The surface that the binder covers on this target, a chromosome partitioning protein from Paracoccaceae, is made of several helical segments and their adjoining loops. It mixes small and large hydrophobic side chains with acidic and amide groups. The binder is a nanobody of 120 residues.

Target sequence: MSTKTPILIAAMNRKGGIGKTTLVRALTSAIVHAGKSVLLIDTDPNRALISWQLRAQEAGFGSPLMSCKETLDMDVLNTMLDEAFDAGAVDFIIIDTQGGGGVWADTIAAQVHIIVAPVILARTDVEDSLKSFAWYQRLADRVDQPELLPKYCSVITKFDSKTRSGESKLRQTEQQHLLTVAQKLKPLSYALRLRPAYQDMDETGLLGEIARRMREEANVLKRGQAVRFEEALQEATYVLNELLAEGSGVSFDPEAAHA

Starting nanobody: EVQLVESGGGLVQPGRSLTLSCAASGFIDVTDVMGWYRQAPGKQRELVAAILHRKTYYIDSVRGRFTISRDNAKNSIYLQMNSLRPEDTALYYCARWNLFRSPNSPGSYWGQGTQVTVSS

Predicted complex (target, then binder):
Amino acid sequence: MSTKTPILIAAMNRKGGIGKTTLVRALTSAIVHAGKSVLLIDTDPNRALISWQLRAQEAGFGSPLMSCKETLDMDVLNTMLDEAFDAGAVDFIIIDTQGGGGVWADTIAAQVHIIVAPVILARTDVEDSLKSFAWYQRLADRVDQPELLPKYCSVITKFDSKTRSGESKLRQTEQQHLLTVAQKLKPLSYALRLRPAYQDMDETGLLGEIARRMREEANVLKRGQAVRFEEALQEATYVLNELLAEGSGVSFDPEAAHA
Amino acid sequence: EVQLVESGGGLVQPGRSLTLSCAASGFIDVTDVMGWYRQAPGKQRELVAAILHRKTYYIDSVRGRFTISRDNAKNSIYLQMNSLRPEDTALYYCARWNLFRSPNSPGSYWGQGTQVTVSS
């Protein structure tokens, strides 16, 4: 009894690539840190996700729990999903989807359990996120059995609430966008904050592996820097847990990020 | 053209199990839903379970007792019915429809039905 039934997640946004890849990498970091396996499928012509996975593996910031495949072909994607499901070897599959909607997006939505969509609190990004959600709403309105559609989960990313003067400061325009997003998209309670740790993740590899390497430094100040990666990992774990809530029964310990 | 052929119905005692099968004779796309409807005498036809690729749906009265599954190699779906109750007695139909359309619309396909009777 060692067969797994993977949870299928699609990361989507209207433009493709923007903010989405950081979200996928953060979620992947949380999954791997929890000791769970994940197959990433890169369907973006930019190949940013598979390139990241290869860099991470080469530099020693990857994991045997993480693998990545790529395709621009829906029939090949369907075969990859069938093979992964039949093998029962992975806990999660995350598809980094092409943007733009259409038949490709509809077909992906028919196959996955969860759609996760990033939203950045800036005018153009909020407008794009609202258009993506409208596509999902129109899709849901057309089906007789909407329970067969995936959950649509919006996640605020690059959330910057720092103050320069000691007061909580979300710029006035960002406050207006937050109210719009909260009302119309009903995003997850946890956000991915604006953190240098996510930029380092995007350059290097899995957050947990970066933190582990930092903990091995001889220099006390460098070991202390592991905390910012552990905090990012904890945050990603909160997002992952909320994403998986309702019907999965799977929950991970956010405090394990500090171990 | 798609044809759907059901089998596996019968008379069983309450608490027993049955497996229904539905073989399809055509290509099934990933946006095609396959499912089982049932109709008891004097009642409207109701969806019981559906499968869309690897996603499943069940009505509340059968959740935990019935399992729908798909075998792509045999182009077939199955309904494993456990802990059967007298109220599960009905004519069971296999159906195939596109996710984005009603199963009652043109282009949907239905089998002829197989009777399941749960009775002491």

All structures here are computed, and the effect of each replacement is inferred from the predicted interface, with nothing measured. Residues are numbered sequentially along each chain, without an antibody numbering scheme. Each trial modifies the working design, the best variant so far, and is compared with it.

## Trial 1: His53Gly

His53, in the binder's CDR2, lies against target Gln111 and hydrogen-bonds to it. In this model, His53Gly appears to leave binding no better or worse. Glycine makes no steady contact with the target, which suggests that the histidine's hydrogen bond adds little, as is common when water can serve instead. His53 stays.

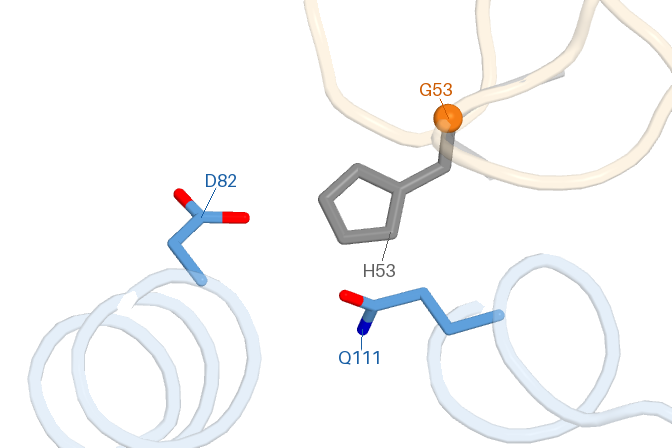
His53Gly near target Asp82 and Gln111, with the old side chain gray, the new residue orange and target residues blue. Each close-up shows one of several predicted models, with close polar atoms joined by dashes; some don't hold up in repeat predictions, and the text doesn't count them.

## Trial 2: Ala50Leu

Ala50 in CDR2 only grazes target Leu148. With Ala50Leu introduced, predicted affinity holds steady. Leucine reaches target Gln145 and Leu148, and the binder shifts, bringing its Thr31 against target Thr107. Meanwhile binder Leu99 leaves target Leu148, and binder Phe100 leaves target Val143. Gains and losses may cancel, and the replacement is not kept.

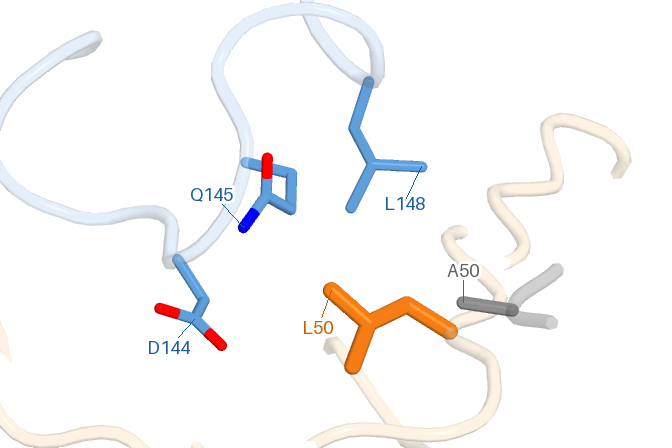
Ala50Leu beside target Asp144, Gln145 and Leu148.

## Trial 3: Val30Tyr + Lys55Ile

Val30 in CDR1 touches target Asn78 and Gln111. Lys55 in CDR2 lies against target His113 and Leu148 and hydrogen-bonds to the target backbone at Ala109, Ala110, Val112 and Leu148. The prediction for this pair is greatly reduced binding. No reliable arrangement of the complex emerges. Isoleucine cannot supply lysine's side-chain hydrogen bonds, but the bulkier tyrosine could also be responsible. Neither is kept.

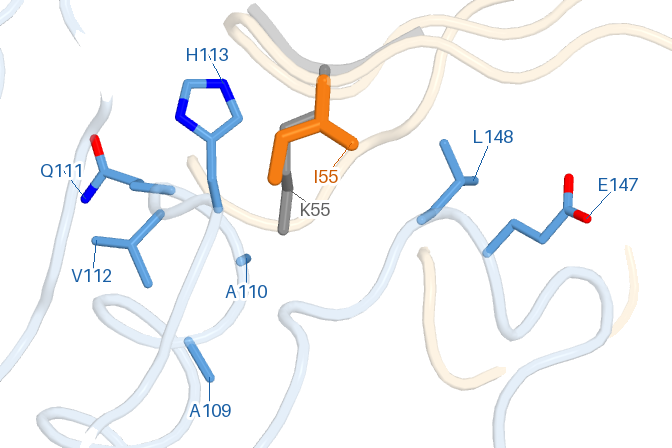
Lys55Ile with target Ala109 through His113, Glu147 and Leu148.

## Trial 4: Lys55Met

Here binder Lys55, with its bonds to the target backbone, is replaced alone. Lys55Met appears to leave the modelled nanobody worse at binding. Methionine still rests on target His113 and Leu148, but the hydrogen bonds are gone, and a new salt bridge from binder Arg63 to target Glu147 does not make up the difference. Lysine's ammonium group probably suits the carbonyl oxygens exposed where a target helix ends, so a chain of similar length is not enough. Lys55 stays.

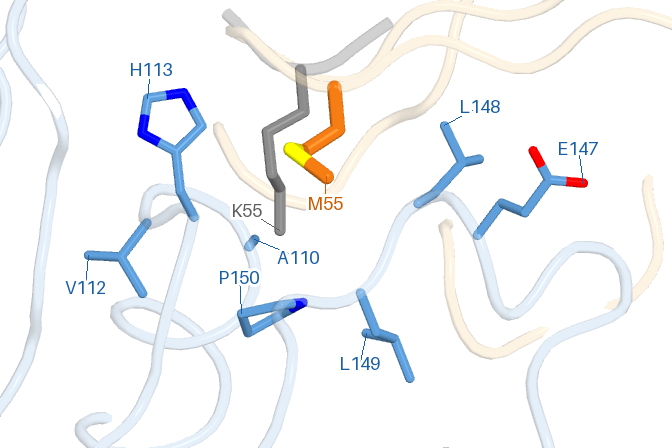
Lys55Met among target Ala110, Val112, His113 and Leu148.

## Trial 5: Pro103Val

Pro103, in the binder's CDR3, makes only glancing contact with target Asp144. With Pro103Val in place, predicted affinity rises. The valine's backbone hydrogen-bonds to Asp144. Proline has no amide hydrogen and restricts the chain, so removing it plausibly lets the loop make this bond. Pro103Val enters the working design.

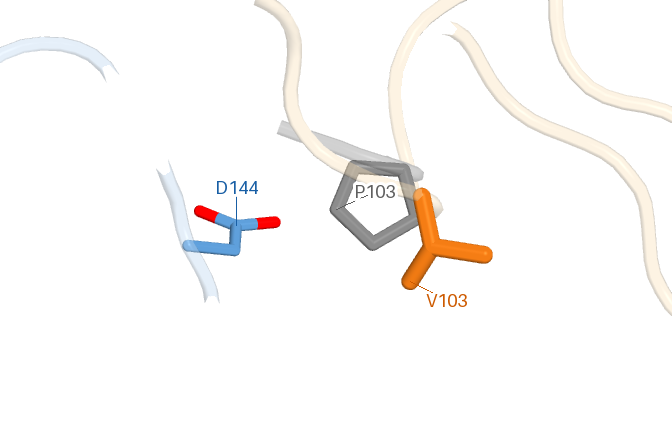
Pro103Val beside target Asp144.

## Trial 6: Phe100Ile

Phe100 in CDR3 rests against target Asp106, Leu139 and Val143. Phe100Ile is predicted to reduce binding sharply. Isoleucine touches target Asp106 and Ala110, and the whole binder shifts. Its Val30 trades target Asn78 and Gln111 for Asp82, and its Leu52 loses target Ala110. A side chain that branches next to the backbone may fit this site poorly and displace its neighbours. Phe100 stays.

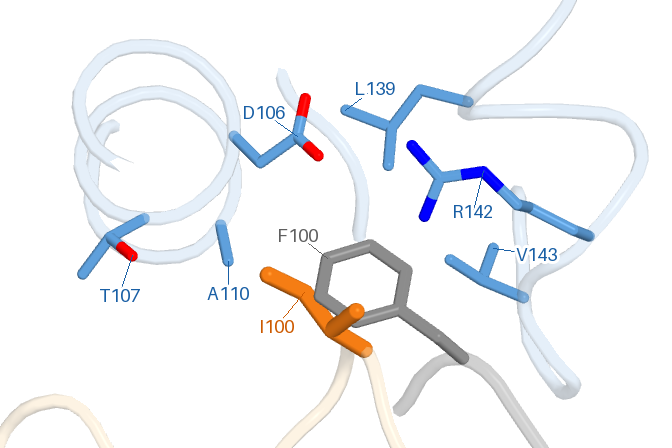
Phe100Ile with target Asp106, Ala110, Leu139 and Val143.

## Trial 7: Lys55His

In the working design, binder Lys55 keeps its bonds to the target backbone and lies along target Gln111, Val112, His113 and Leu148. In this model, Lys55His appears to leave the nanobody far worse at binding. The binder can no longer be placed with confidence. Histidine, shorter and mostly uncharged, probably cannot stand in for the ammonium group, and it is set aside.

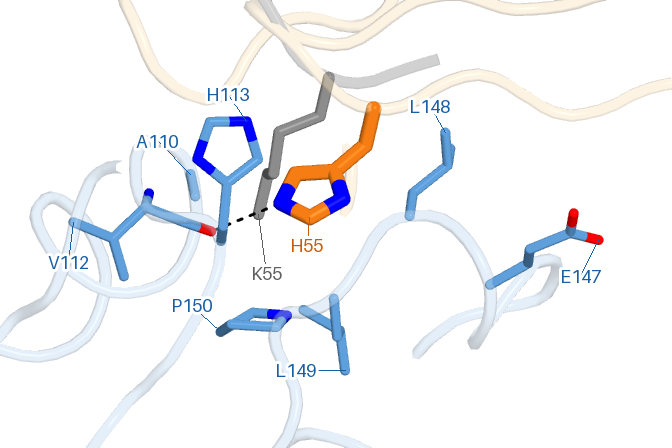
Lys55His near target Ala110, Val112, His113 and Leu148.

## Trial 8: Thr56Tyr + Phe100Ala

Thr56 in CDR2 brushes target Leu148, while binder Phe100 covers target Asp106, Leu139 and Val143. With both replacements introduced, computed affinity is about unchanged. Tyr56 only skims target Leu148 and Ser251, the Ala100 backbone hydrogen-bonds to target Arg142, and binder Leu99 gains target Leu149. Losing the ring is thus tolerable in this setting, perhaps through these new contacts, though the two effects cannot be separated. Neither replacement is carried forward.

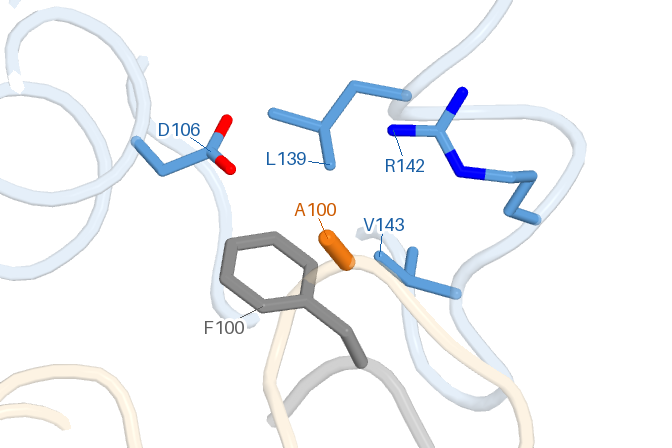
Phe100Ala with target Asp106, Leu139, Arg142 and Val143.

## Trial 9: Thr31Leu + Lys55Gln

Thr31 in CDR1 just reaches target Ala110, whose backbone is among the partners of binder Lys55. The prediction for the pair is much weaker binding. Leu31 makes only marginal contacts. Gln55 touches target His113 and Leu148 and bonds to the backbone of Leu149, but lysine's bonds are lost, as is the one between binder Val103 and target Asp144. Given Lys55Met, the missing lysine is the likelier cause, although it is not isolated here. Both are dropped.

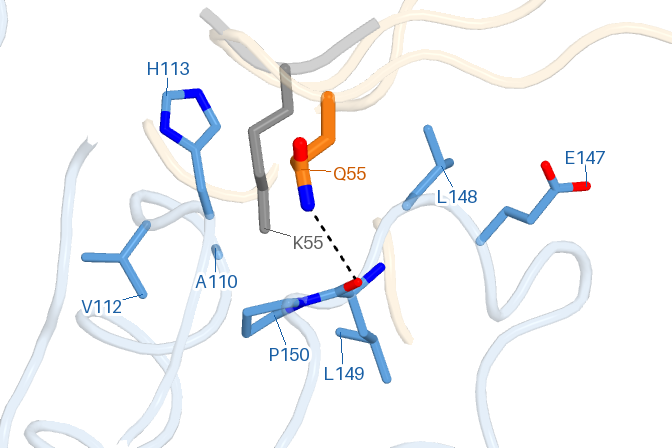
Lys55Gln beside target Ala110, His113, Leu148 and Leu149.

## Trial 10: Lys55Leu

This trial puts leucine in place of binder Lys55, which bonds to the backbone around the target's helix end. Lys55Leu appears to leave the modelled nanobody much poorer at binding. There is no dependable structure to inspect, but a branched hydrocarbon would presumably leave the carbonyls without a donor. The working design is unchanged.

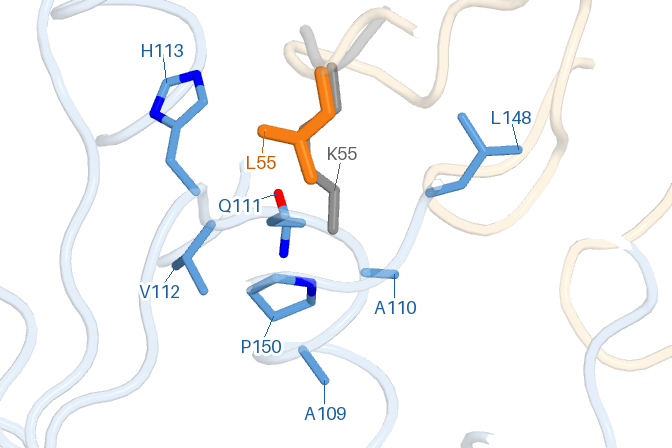
Lys55Leu with target Ala109 through His113, Leu148 and Pro150.

## Trial 11: Val30Asp + Lys55Gln

Binder Val30 sits against target Asn78 and Gln111, and binder Lys55 links the target's helix end to its Leu148. With this pair introduced, predicted affinity falls steeply. The binder's position becomes uncertain. Loss of lysine's bonds and a charge in place of valine's packing could each contribute, and neither replacement is kept.

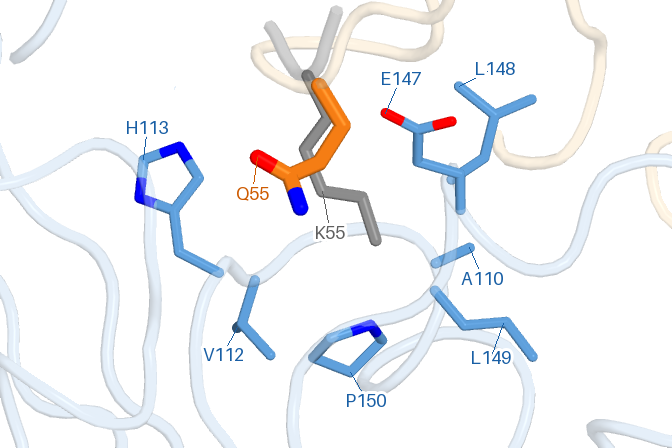
Lys55Gln among target Ala110, Val112, His113 and Leu148.

## Trial 12: Val33Met

Val33 in CDR1 leans on target Leu148. Val33Met is predicted to reduce binding. Methionine touches the same leucine, so the contacts do not explain the result. A longer, more flexible side chain may cost more to hold in place. Val33 stays.

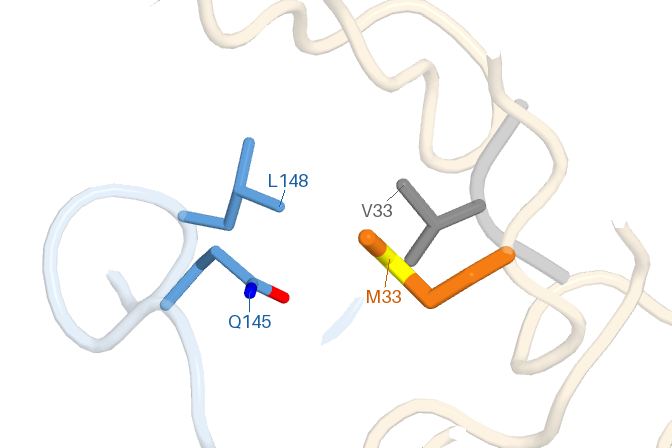
Val33Met beside target Gln145 and Leu148.

## Trial 13: Arg54Trp

Arg54 in CDR2 lies on target Phe85 and, in the working design, forms a salt bridge with target Asp86. In this model, Arg54Trp appears to leave binding much as it was. Tryptophan meets target Phe85 and His113, while the salt bridge and some contacts elsewhere disappear, including the bond from binder Val103 to target Asp144. Aromatic packing may offset these losses. Arg54 stays.

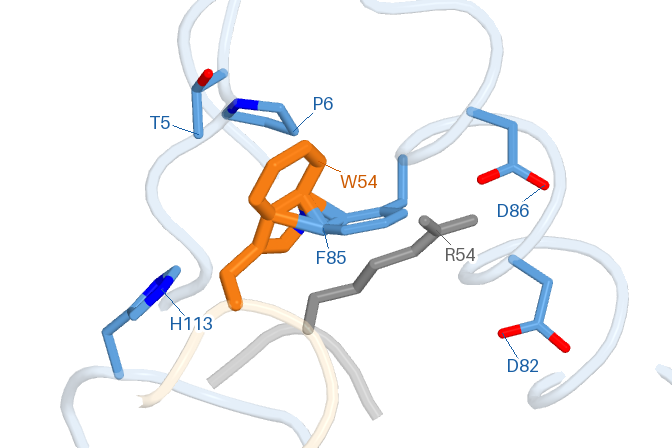
Arg54Trp with target Asp82, Phe85, Asp86 and His113.

## Trial 14: Thr31Tyr + Tyr57Val

Binder Thr31 has only a light contact with target Ala110, and Tyr57 in CDR2 rests on target Glu147 and Leu148. With both replaced, predicted affinity rises. Tyr31 spreads over target Asp106, Thr107 and Ala110 and hydrogen-bonds to the side chain and backbone of Thr107, while Val57 keeps its predecessor's partners. Binder Phe100 gains target Arg142, although binder Val30 loses target Asn78 and binder Arg54 its salt bridge. The new tyrosine contacts offer a plausible explanation, but neither replacement is tested alone. Both enter the working design.

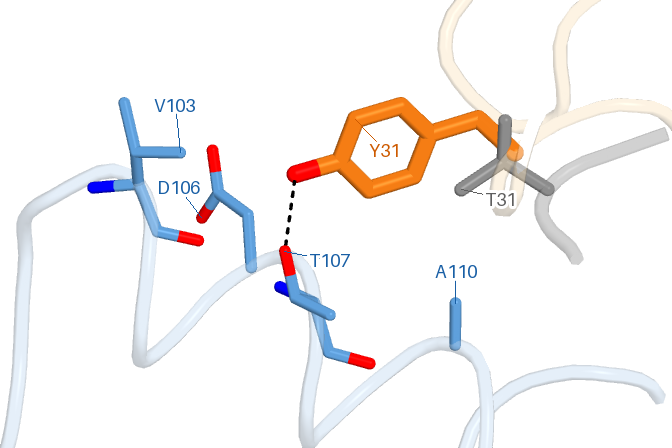
Thr31Tyr against the target's Val103, Asp106, Thr107 and Ala110.

## Trial 15: Val103Trp

Binder Val103 hydrogen-bonds through its backbone to target Asp144. The prediction for Val103Trp is weaker binding. Tryptophan keeps that bond, so the contacts leave the decline unexplained. Its large ring finds no additional partner and may burden the loop. Val103 stays.

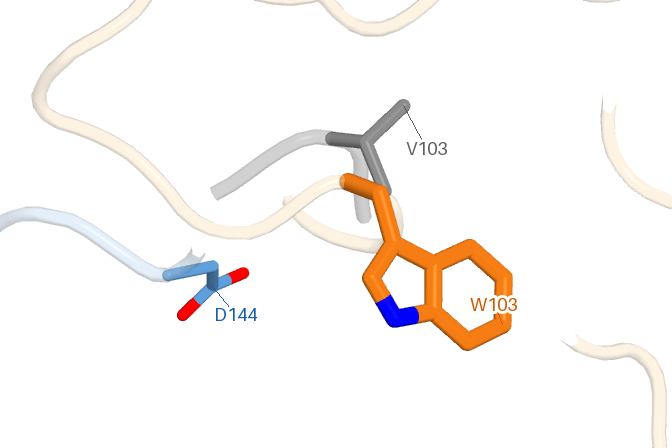
Val103Trp beside target Asp144.

## Trial 16: Phe100Tyr

Binder Phe100 now touches target Asp106, Leu139, Arg142 and Val143. In this model, Phe100Tyr appears to leave the nanobody better at binding. Tyrosine preserves all these contacts and adds a hydrogen bond to the backbone of Asp106. The ring probably holds the added hydroxyl within reach of that partner without sacrificing any packing. The replacement is kept.

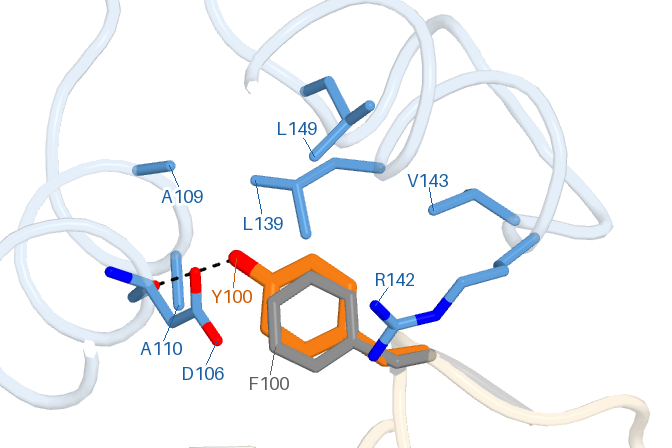
Phe100Tyr with target Asp106, Leu139, Arg142 and Val143.

## What the predictions favor

The best design overall carries Thr31Tyr + Tyr57Val + Phe100Tyr + Pro103Val and is predicted to bind far better than the starting nanobody.

Final sequence: EVQLVESGGGLVQPGRSLTLSCAASGFIDVYDVMGWYRQAPGKQRELVAAILHRKTVYIDSVRGRFTISRDNAKNSIYLQMNSLRPEDTALYYCARWNLYRSVNSPGSYWGQGTQVTVSS

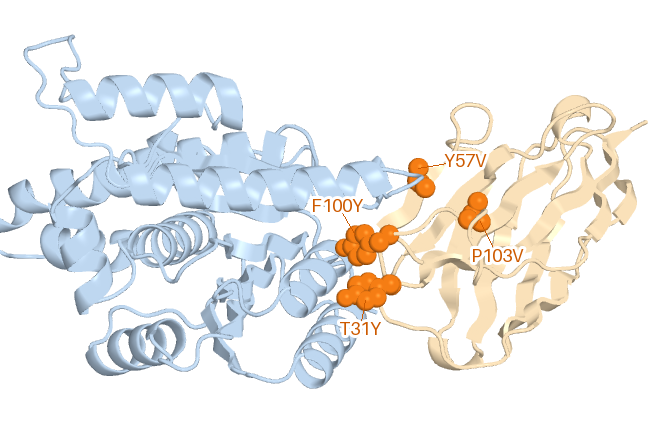
The whole final complex, with the target pale blue, the binder pale orange and side chains that differ from the start as orange spheres.

The predictions most consistently favor lysine at binder position 55, where it donates hydrogen bonds to the target backbone around a helix end. Every tested variant without it fares worse. Nearby, binder Val33, Leu52, Val57 and Leu99 gather around target Leu148. Valine is preferred to methionine at 33, while positions 52 and 99 are untested.

Along the target helix from Asp106 to Ala110, the favored side chains both pack and hydrogen-bond: tyrosine at binder position 100, and tyrosine at 31 as tested together with valine at 57. At binder position 103, the preference is for a modest side chain on a backbone able to bond to target Asp144.

The modelled results argue against replacing the binder's Lys55, and against isoleucine at 100, methionine at 33 and proline or tryptophan at 103. Binder positions 50, 53 and 54 accept the replacements tried without predicted gain, so a contact added or removed there is best judged by what happens across the whole interface.